Mutating a nanobody against a Paracoccus antibiotic biosynthesis monooxygenase

Target, the monooxygenase (possibly a single domain of it): MLPSFMLQGIPVSRDTGMPITVFRSRVHEETRQAYVETGKKMAEIGSRMPGFVLIKTFRADDGEQVTIVEFTSDEHQQAWANHPEHLEARKHGRETWFDEYDISVCEVIRRDKKP

Starting binder, a nanobody of 124 residues: QVQLQESGGGLVQPGGSLRLSCAASGRDIDYPFMGWFRQAPGKGREFVASIKKSDGSTDYTDSVKGRFTISRDNAKNTMYLQMNNLKPEDTATYYCARIEVRDGPDGYLYRPHWGQGTQVTVSS

Predicted starting complex, target first:
Amino acid sequence: MLPSFMLQGIPVSRDTGMPITVFRSRVHEETRQAYVETGKKMAEIGSRMPGFVLIKTFRADDGEQVTIVEFTSDEHQQAWANHPEHLEARKHGRETWFDEYDISVCEVIRRDKKP
Amino acid sequence: QVQLQESGGGLVQPGGSLRLSCAASGRDIDYPFMGWFRQAPGKGREFVASIKKSDGSTDYTDSVKGRFTISRDNAKNTMYLQMNNLKPEDTATYYCARIEVRDGPDGYLYRPHWGQGTQVTVSS
């Protein structure tokens, strides 16, 4: 099996196969502050978990929220997804915060990074 | 970019003590959280202890509570882990970390920066 950095013409990271979670949502404006604050608490917890790479969230001009979560392996991502406090936050969010959401857990096929 | 260097590891008998140090240099970002993690052979890196820059509050994984103490010296930009009553289960490579946190009107970011690691071996 060839390492992914051997691909012709495009440098690739040894992080190929790494899970990345993309969480897209629209949040009721009245609950947005609570959603953001809970997300920060979850990010603090996640930052202590094995395999944590980063959590980043941002808001598009049209109001869409996007959160990117990176862990080094599927096992570590699953431990994060199933953390008891995270499960409680997800249940609460489904009941109160979101007008809509779409979550994808993706596998990195190719990666090119500027350090 | 922050550069982190751990020191103070070694071989110690059960019940003994070690003090780890983590010196930081070359920094240009704010780190509200600092911490220690460890990794035993064949296992994932796990959280050990953390300290907040803002108020000095600390957190510890259950297996080290009462035995380990995290602290810092802001003048030296150095973080410490005092490890007492060491057990064979504490054997691991210990890594210090600085957690980059950015929080603005458009969102937030949490990202760790790691040191090189220092070995702690507790054997009878």
């Amino acid at each position: 099996m060839l390492p992914s950095f051997m691909l012709q013409g495009i440098p690739v990271s040894r992080d190929t196969g790494m899970p990345i979670t993309v969480f897209r949502s629209r949040v009721h404006e009245e609950t947005r502050q609570a959603y953001v604050e809970t997300g920060k608490k979850m990010a603090e917890i996640g930052s202590r978990m094995p395999g944590f790479v980063l959590i980043k969230t941002f808001r598009a001009d049209d109001g869409e929220q996007v959160t990117i979560v990176e862990f080094t392996s599927d096992e570590h991502q699953q431990a994060w997804a199933n953390h008891p406090e995270h499960l409680e936050a997800r249940k609460h969010g489904r009941e109160t915060w979101f007008d809509e959401y779409d979550i994808s857990v993706c596998e990195v096929i190719r990666r090119d990074k500027k350090p | 970019q922050v550069q982190l260097q751990e020191s103070g590891g070694g071989l110690v008998q059960p019940g003994g003590s070690l003090r780890l140090s983590c010196a930081a240099s070359g920094r240009d970002i704010d780190y509200p959280f600092m911490g220690w993690f460890r990794q035993a052979p064949g296992k994932g890196r796990e959280f050990v202890a953390s300290i907040k820059k803002s108020d000095g509050s600390t957190d510890y994984t259950d297996s080290v509570k009462g035995r380990f103490t995290i602290s810092r010296d802001n003048a030296k930009n150095t973080m410490y882990l005092q490890m007492n009553n060491l057990k064979p289960e504490d054997t691991a490579t210990y890594y210090c970390a600085r957690i980059e946190v950015r929080d603005g009107p458009d969102g937030y970011l949490y990202r760790p920066h790691w040191g090189q690691g220092t070995q702690v071996t507790v054997s009878s």

The site on the target combined a helical surface (Lys40, Ala43, Glu44, Ser47, Arg48), a loop (Pro50, Phe52) and strand residues (Val53 to Arg59, and Gln65). Numbering runs sequentially along each chain and follows no antibody scheme. All structures and binding changes described here were computed, and none was measured.

In the starting model, the nanobody's CDR3 loop lay along the target's strand, with backbone hydrogen bonds from its Asp106, Tyr108 and Tyr110 to target Arg59, Thr57 and Ile55, respectively. The two tyrosines also reached the helix, and binder Asp103 paired with target Lys40. From CDR1, Phe33 rested against target Glu44, while framework Phe37 and Phe47 and CDR2 Asp59 gathered around target Arg48. This design served as the first lead. Every mutation was made in the binder, and each mutant was compared with the current lead.

Mutant 1. Due to F33L in CDR1 and L109P in CDR3, the predicted interaction was severely undermined. Binder Phe33 had leaned on target Glu44 and binder Leu109 on target Lys56, but the mutant could not be placed reliably on the target. Proline restricts the backbone and lacks an amide hydrogen, so it may have distorted the stretch that paired with the target's strand. The two mutations came together, however, and neither could be singled out. Both were discarded.

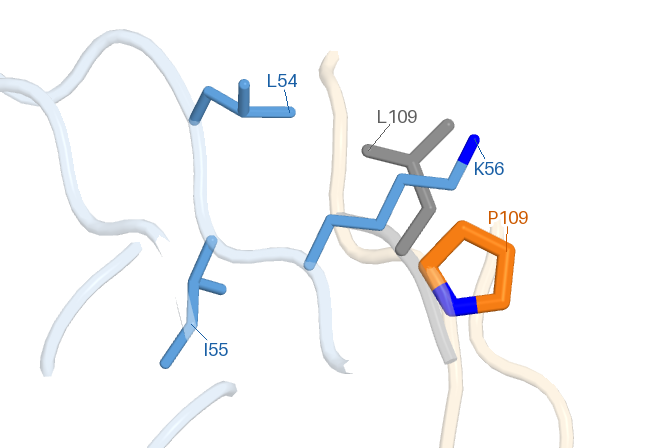
L109P near target Leu54, Ile55 and Lys56, with the old side chain in gray, the new one in orange and the target's residues in blue. In every panel, a dashed line is a polar contact in that particular model; some don't hold up in repeat predictions, and the text doesn't count them.

Mutant 2. Our model suggested that G107S, in CDR3, enhanced recognition of the target. The glycine had only grazed target Thr57 and Phe58, whereas serine sat against Phe58. Next door, binder Asp106 gained a hydrogen bond, involving backbone, with target Gln65. A small side chain probably added contact while steadying a flexible point in the loop. This mutant became the current lead.

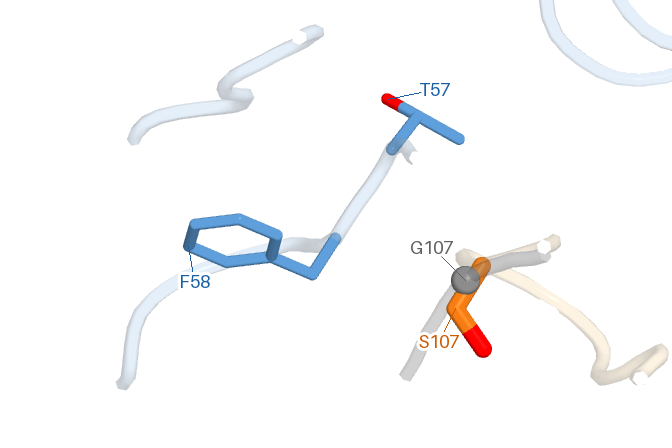
G107S beside target Thr57 and Phe58.

Mutant 3. In our computational screen, Y110L in CDR3 was predicted to weaken binding. Leucine kept the backbone bond to target Ile55 and the contacts with Ala43 and Phe52, but exchanged Glu44 for Ser47. Elsewhere, binder Phe37 came away from target Arg48, and binder Tyr108 from target Val36. In this setting, the smaller side chain seemed to seat the binder less well against the helix. The lead kept its tyrosine.

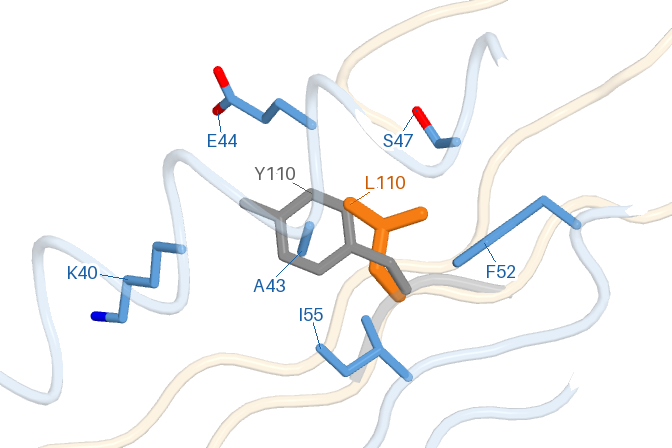
Y110L among target Lys40, Ala43, Glu44, Ser47, Phe52 and Ile55.

Mutant 4. With S50I in CDR2 and Y110G in CDR3, the modelled interaction was greatly weakened. Binder Ser50 had been at the fringe of target Arg48, while Tyr110 had spanned target Ala43, Glu44 and Phe52. No dependable complex emerged for the mutant. Removing a large interface side chain was a plausible cause, though this pair alone could not exclude crowding by the isoleucine. Neither mutation was kept.

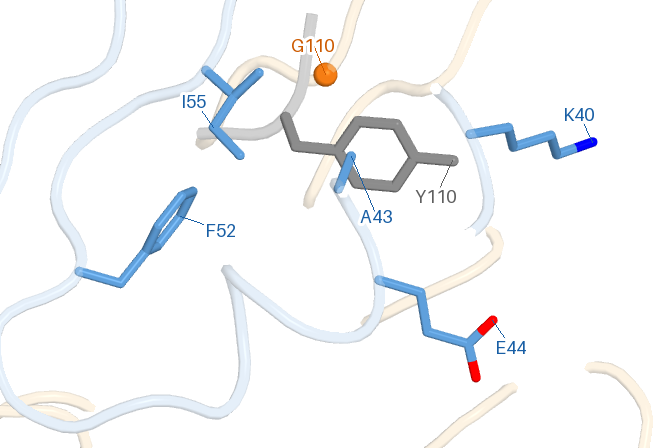
Y110G with target Lys40, Ala43, Glu44, Phe52 and Ile55.

Mutant 5. Our model suggested that F33Y, in CDR1, had little effect on recognition. The ring stayed against target Glu44, and the added hydroxyl allowed a hydrogen bond to it. An exposed hydrogen bond often earns little, because both partners give up bonds to water to form it, and that may have applied here. The current lead was unchanged.

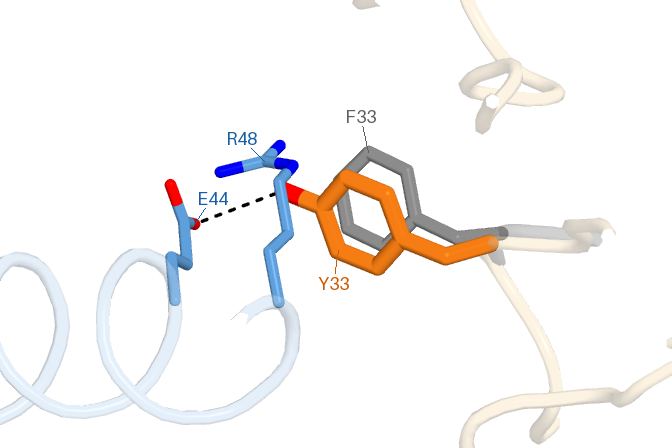
F33Y near target Glu44 and Arg48.

Mutant 6. Y110D was predicted to weaken binding sharply, and the model found no trustworthy arrangement of the two proteins. Aspartate offered a short, charged side chain where the binder's ring had covered the nonpolar Ala43 and Phe52 of the target. It would also have brought a negative charge near target Glu44. Both features were likely unfavorable, and the mutant was dropped.

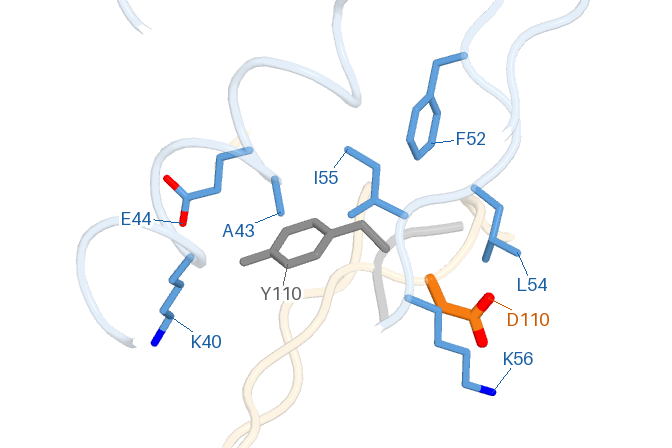
Y110D with target Lys40, Ala43, Glu44, Phe52 and Leu54 to Lys56.

Mutant 7. After D30N in CDR1, the computed interaction was essentially undisturbed. Neither aspartate nor asparagine made lasting contact with the target, which probably explains why removing the charge mattered so little. Binder Leu109 picked up a contact with target Leu54, without evident benefit. The mutation was not carried forward.

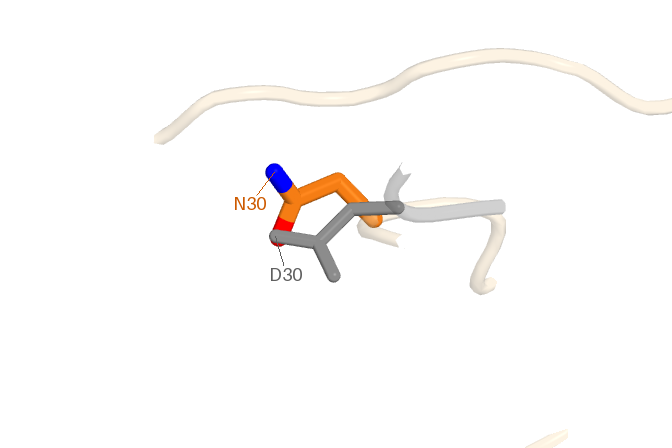
D30N, with no target residue close enough to be drawn.

Mutant 8. Our model suggested that Y110G by itself severely hindered recognition. As in mutant 4, no reliable complex was obtained, so S50I was not needed for that loss. Glycine can still form backbone hydrogen bonds, but it has no side chain to cover target Ala43 and Phe52, and it loosens the chain. The backbone bond to target Ile55 apparently needed a side chain's support. The current lead stood.

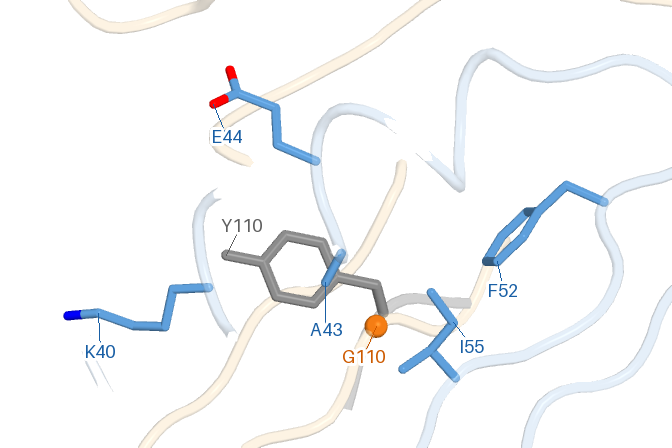
Y110G amid target Lys40, Ala43, Glu44, Phe52 and Ile55.

Mutant 9. In our computational screen, D103G in CDR3 was predicted to leave binding about the same. The aspartate had lain against target Lys40 and formed a salt bridge with it, whereas glycine made no persistent contact. The ion pair therefore seemed to contribute little, as is common for charges exposed to solvent. With nothing gained, Asp103 was retained.

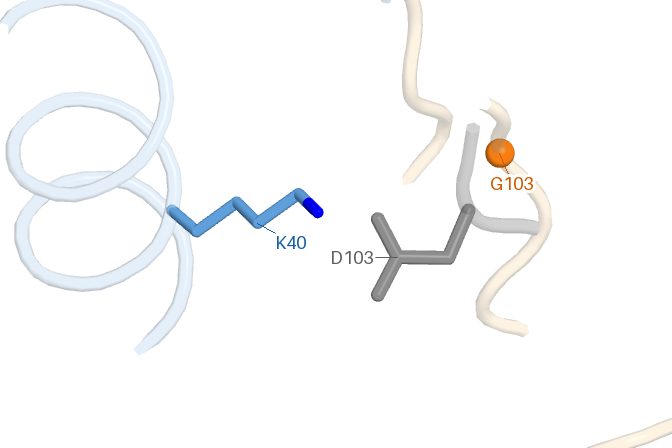
D103G near target Lys40.

Mutant 10. Due to Y108N in CDR3, the predicted interaction was badly undermined. Binder Tyr108 had nestled among target Val36, Gly39, Lys40, Ile55 and Thr57, hydrogen bonding to the backbone of Gly39 as well as pairing with that of Thr57. The asparagine mutant had no convincing placement. Its side chain was presumably too short and polar to fill this space between helix and strand, and it was rejected.

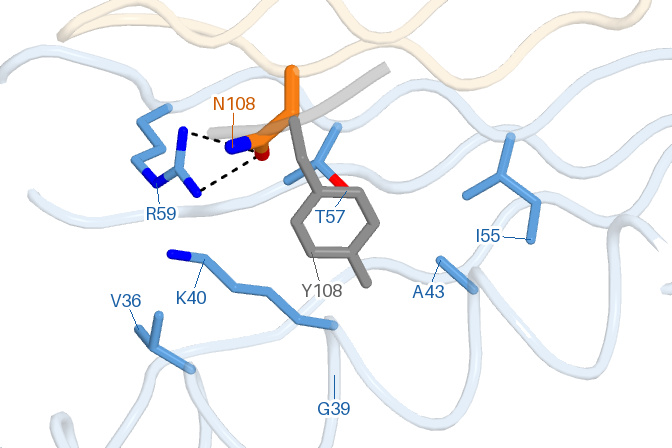
Y108N among target Val36, Gly39, Lys40, Ala43, Ile55 and Thr57.

Mutant 11. Our model suggested that S107V hindered recognition. Valine touched target Thr57 in addition to the Phe58 that serine had contacted, and binder Tyr108 gained a hydrogen bond, involving backbone, with Thr57. Farther away, binder Phe37 lost its contact with target Arg48. The branched side chain may have shifted the binder, so that extra local contact came at a cost elsewhere. Serine stayed in the lead.

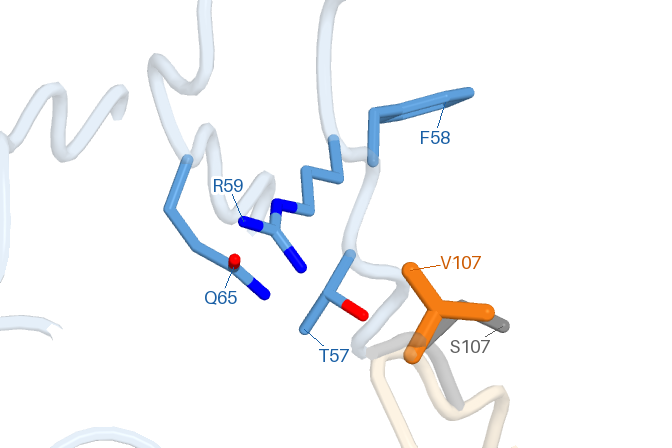
S107V beside target Thr57, Phe58, Arg59 and Gln65.

Mutant 12. Y108K was predicted to weaken binding greatly. Lysine preserved the backbone bond to target Thr57, but lost the ring's packing and the bond to Gly39, and put a positive charge close to target Lys40. Binder Asp103 also disengaged from Lys40, while binder Asp106 lost a salt bridge with target Arg32 and gained a backbone bond to target Arg59. Taken with the asparagine result, this pointed to a need for the bulky ring, with repulsion a likely added penalty. The mutant was set aside.

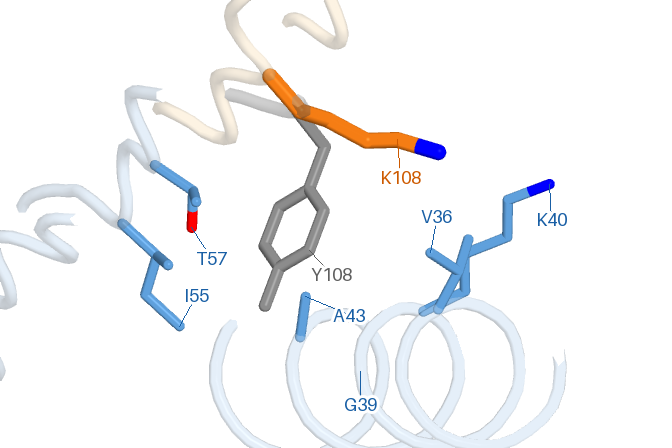
Y108K among target Val36, Gly39, Lys40, Ala43, Ile55 and Thr57.

Mutant 13. Due to P32L in CDR1, the modelled interaction was greatly reinforced. Proline had made no stable contact, whereas leucine reached target Glu44. Binder Phe33 now met target Arg48, and binder Leu109 met target Leu54. In exchange, binder Tyr110 left Glu44, and the salt bridge from binder Asp103 to target Lys40 opened. Leucine can lie along the nonpolar stem of a glutamate, and replacing proline may also have let CDR1 settle against the helix. This mutant became the current lead.

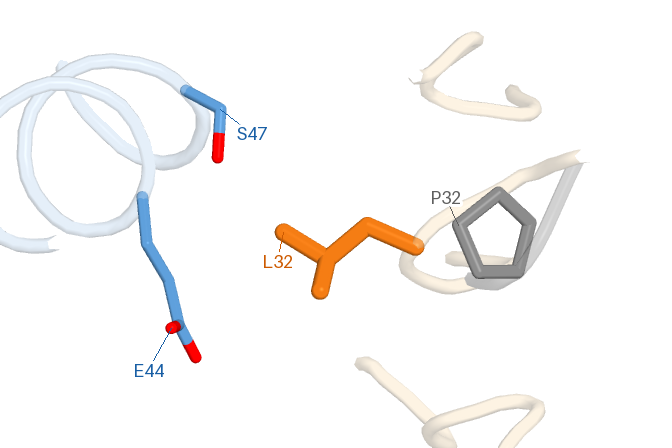
P32L near target Glu44 and Ser47.

Mutant 14. Our model suggested that P112N, in CDR3, hindered recognition. Like proline, asparagine contacted target Phe52 and Val53, and it added hydrogen bonds to the backbone of both. Yet binder Phe47 lost touch with target Arg48, and binder Lys52 moved close to that like-charged residue. Proline's rigidity may have held the binder in a better orientation, which the new bonds could not make up for. Pro112 was kept.

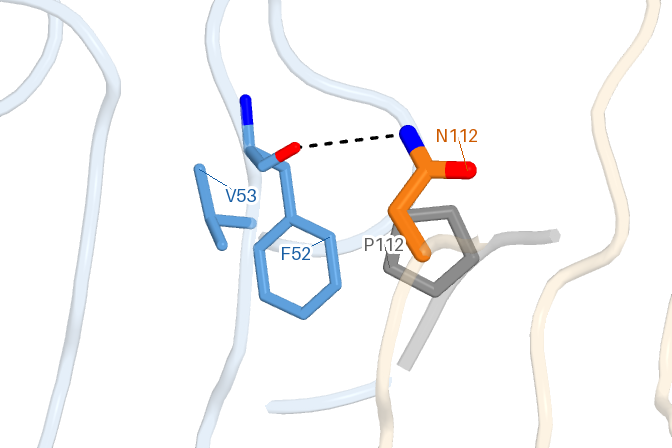
P112N beside target Phe52 and Val53.

Mutant 15. In our computational screen, K52R in CDR2 together with Y110Q was predicted to weaken binding. Binder Arg52 kept the lysine's salt bridge with target Glu44, but sat near the positive Arg48. Binder Gln110 retained target Ala43 and the backbone bond to Ile55, lost Lys40, and added contact with Ile55 and a hydrogen bond to Ser47. Contacts of binder Asp103 and Asp106 were also reshuffled. Either charge repulsion or a more polar residue at 110 could have been responsible, and neither mutation was adopted.

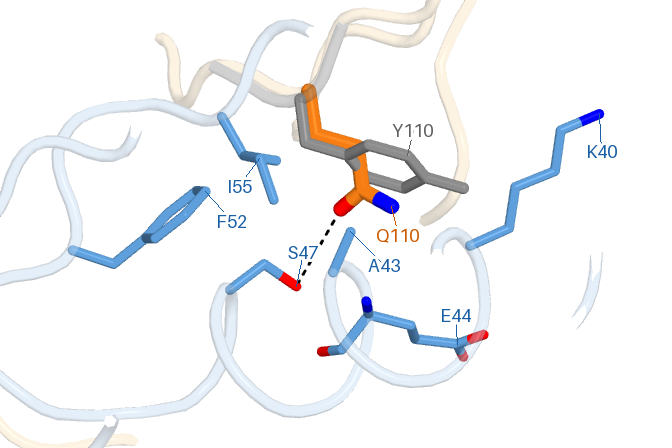
Y110Q among target Lys40, Ala43, Glu44, Ser47, Phe52 and Ile55.

Mutant 16. With F33Y and Y110L combined, the predicted interaction was reinforced. Where binder Phe33 had rested on target Ser47 and Arg48, tyrosine hydrogen bonded to the side chain and backbone of Ser47. Binder Leu110 gave up target Lys40 but lay against the nonpolar Ala43, Phe52 and Ile55, keeping its backbone bond. Binder Tyr108 shifted from target Val36 and Gly39 toward Ala43, and binder Asp103 and Asp106 regained their bonds to target Lys40 and Arg59. Singly, before P32L, F33Y had been neutral and Y110L harmful. The gain may thus have depended on Leu32, on the pairing, or on both, and neither mutation could be credited alone. The double mutant became the current lead.

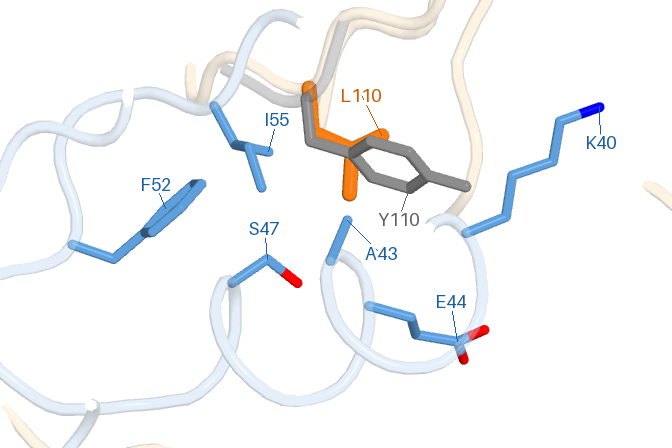
Y110L with target Lys40, Ala43, Glu44, Ser47, Phe52 and Ile55.

Mutant 17. Our model suggested that Y33R in CDR1 with R111H in CDR3 severely hindered recognition. Binder Arg33 traded the hydrogen bonds to target Ser47 for a salt bridge with Glu44, which brought it near the like charge of Arg48. Binder Arg111 had lain against target Leu54, whereas histidine only brushed Val53. Each mutation had a plausible cost, and their shares could not be separated. Both were discarded.

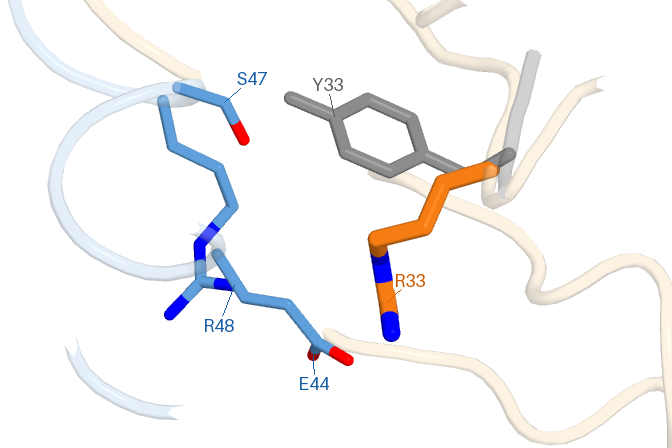
Y33R near target Glu44, Ser47 and Arg48.

The best design overall was mutant 16, which carried P32L, F33Y, G107S and Y110L. Its interface was modelled with confidence, and it was predicted to bind far better than the starting nanobody.

Final sequence: QVQLQESGGGLVQPGGSLRLSCAASGRDIDYLYMGWFRQAPGKGREFVASIKKSDGSTDYTDSVKGRFTISRDNAKNTMYLQMNNLKPEDTATYYCARIEVRDGPDSYLLRPHWGQGTQVTVSS

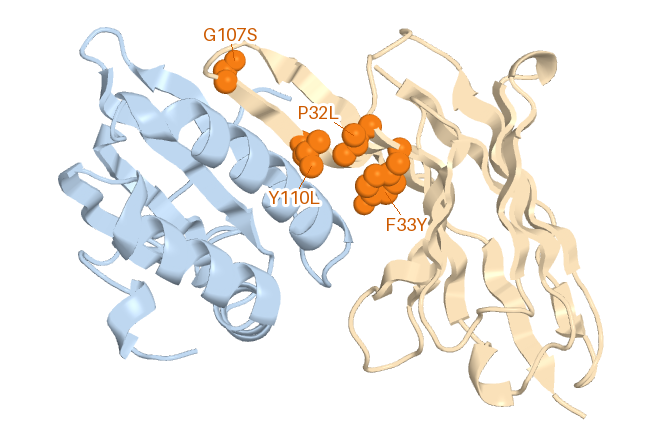
The whole final complex, with the target in pale blue, the binder in pale orange and the side chains that differ from the start as orange spheres.

For this target, the predictions favored a CDR3 whose backbone paired with target Ile55, Thr57 and Arg59, supported by well-fitted side chains. On the binder, that meant tyrosine at 108, serine rather than glycine or valine at 107, and proline rather than asparagine at 112. Position 110 needed a sizeable, largely nonpolar side chain over target Ala43 and Phe52: tyrosine at first, or leucine once Leu32 and Tyr33 were present. Binder Leu109 and Arg111 remained against the strand, although neither was tested alone.

At the target's helix, the predictions favored binder Leu32 against Glu44, the clearest single gain, and accommodated Tyr33 at Ser47. Binder Phe37, Phe47 and Asp59 surrounded target Arg48, and several weaker mutants lost one of those aromatic contacts. Binder Asp30 and Asp103 appeared to matter little. The changes to avoid were glycine or aspartate at 110, asparagine or lysine at 108 and, less certainly, proline at 109 or positive charge close to target Lys40 or Arg48. An added hydrogen bond or salt bridge was no guarantee of better predicted binding.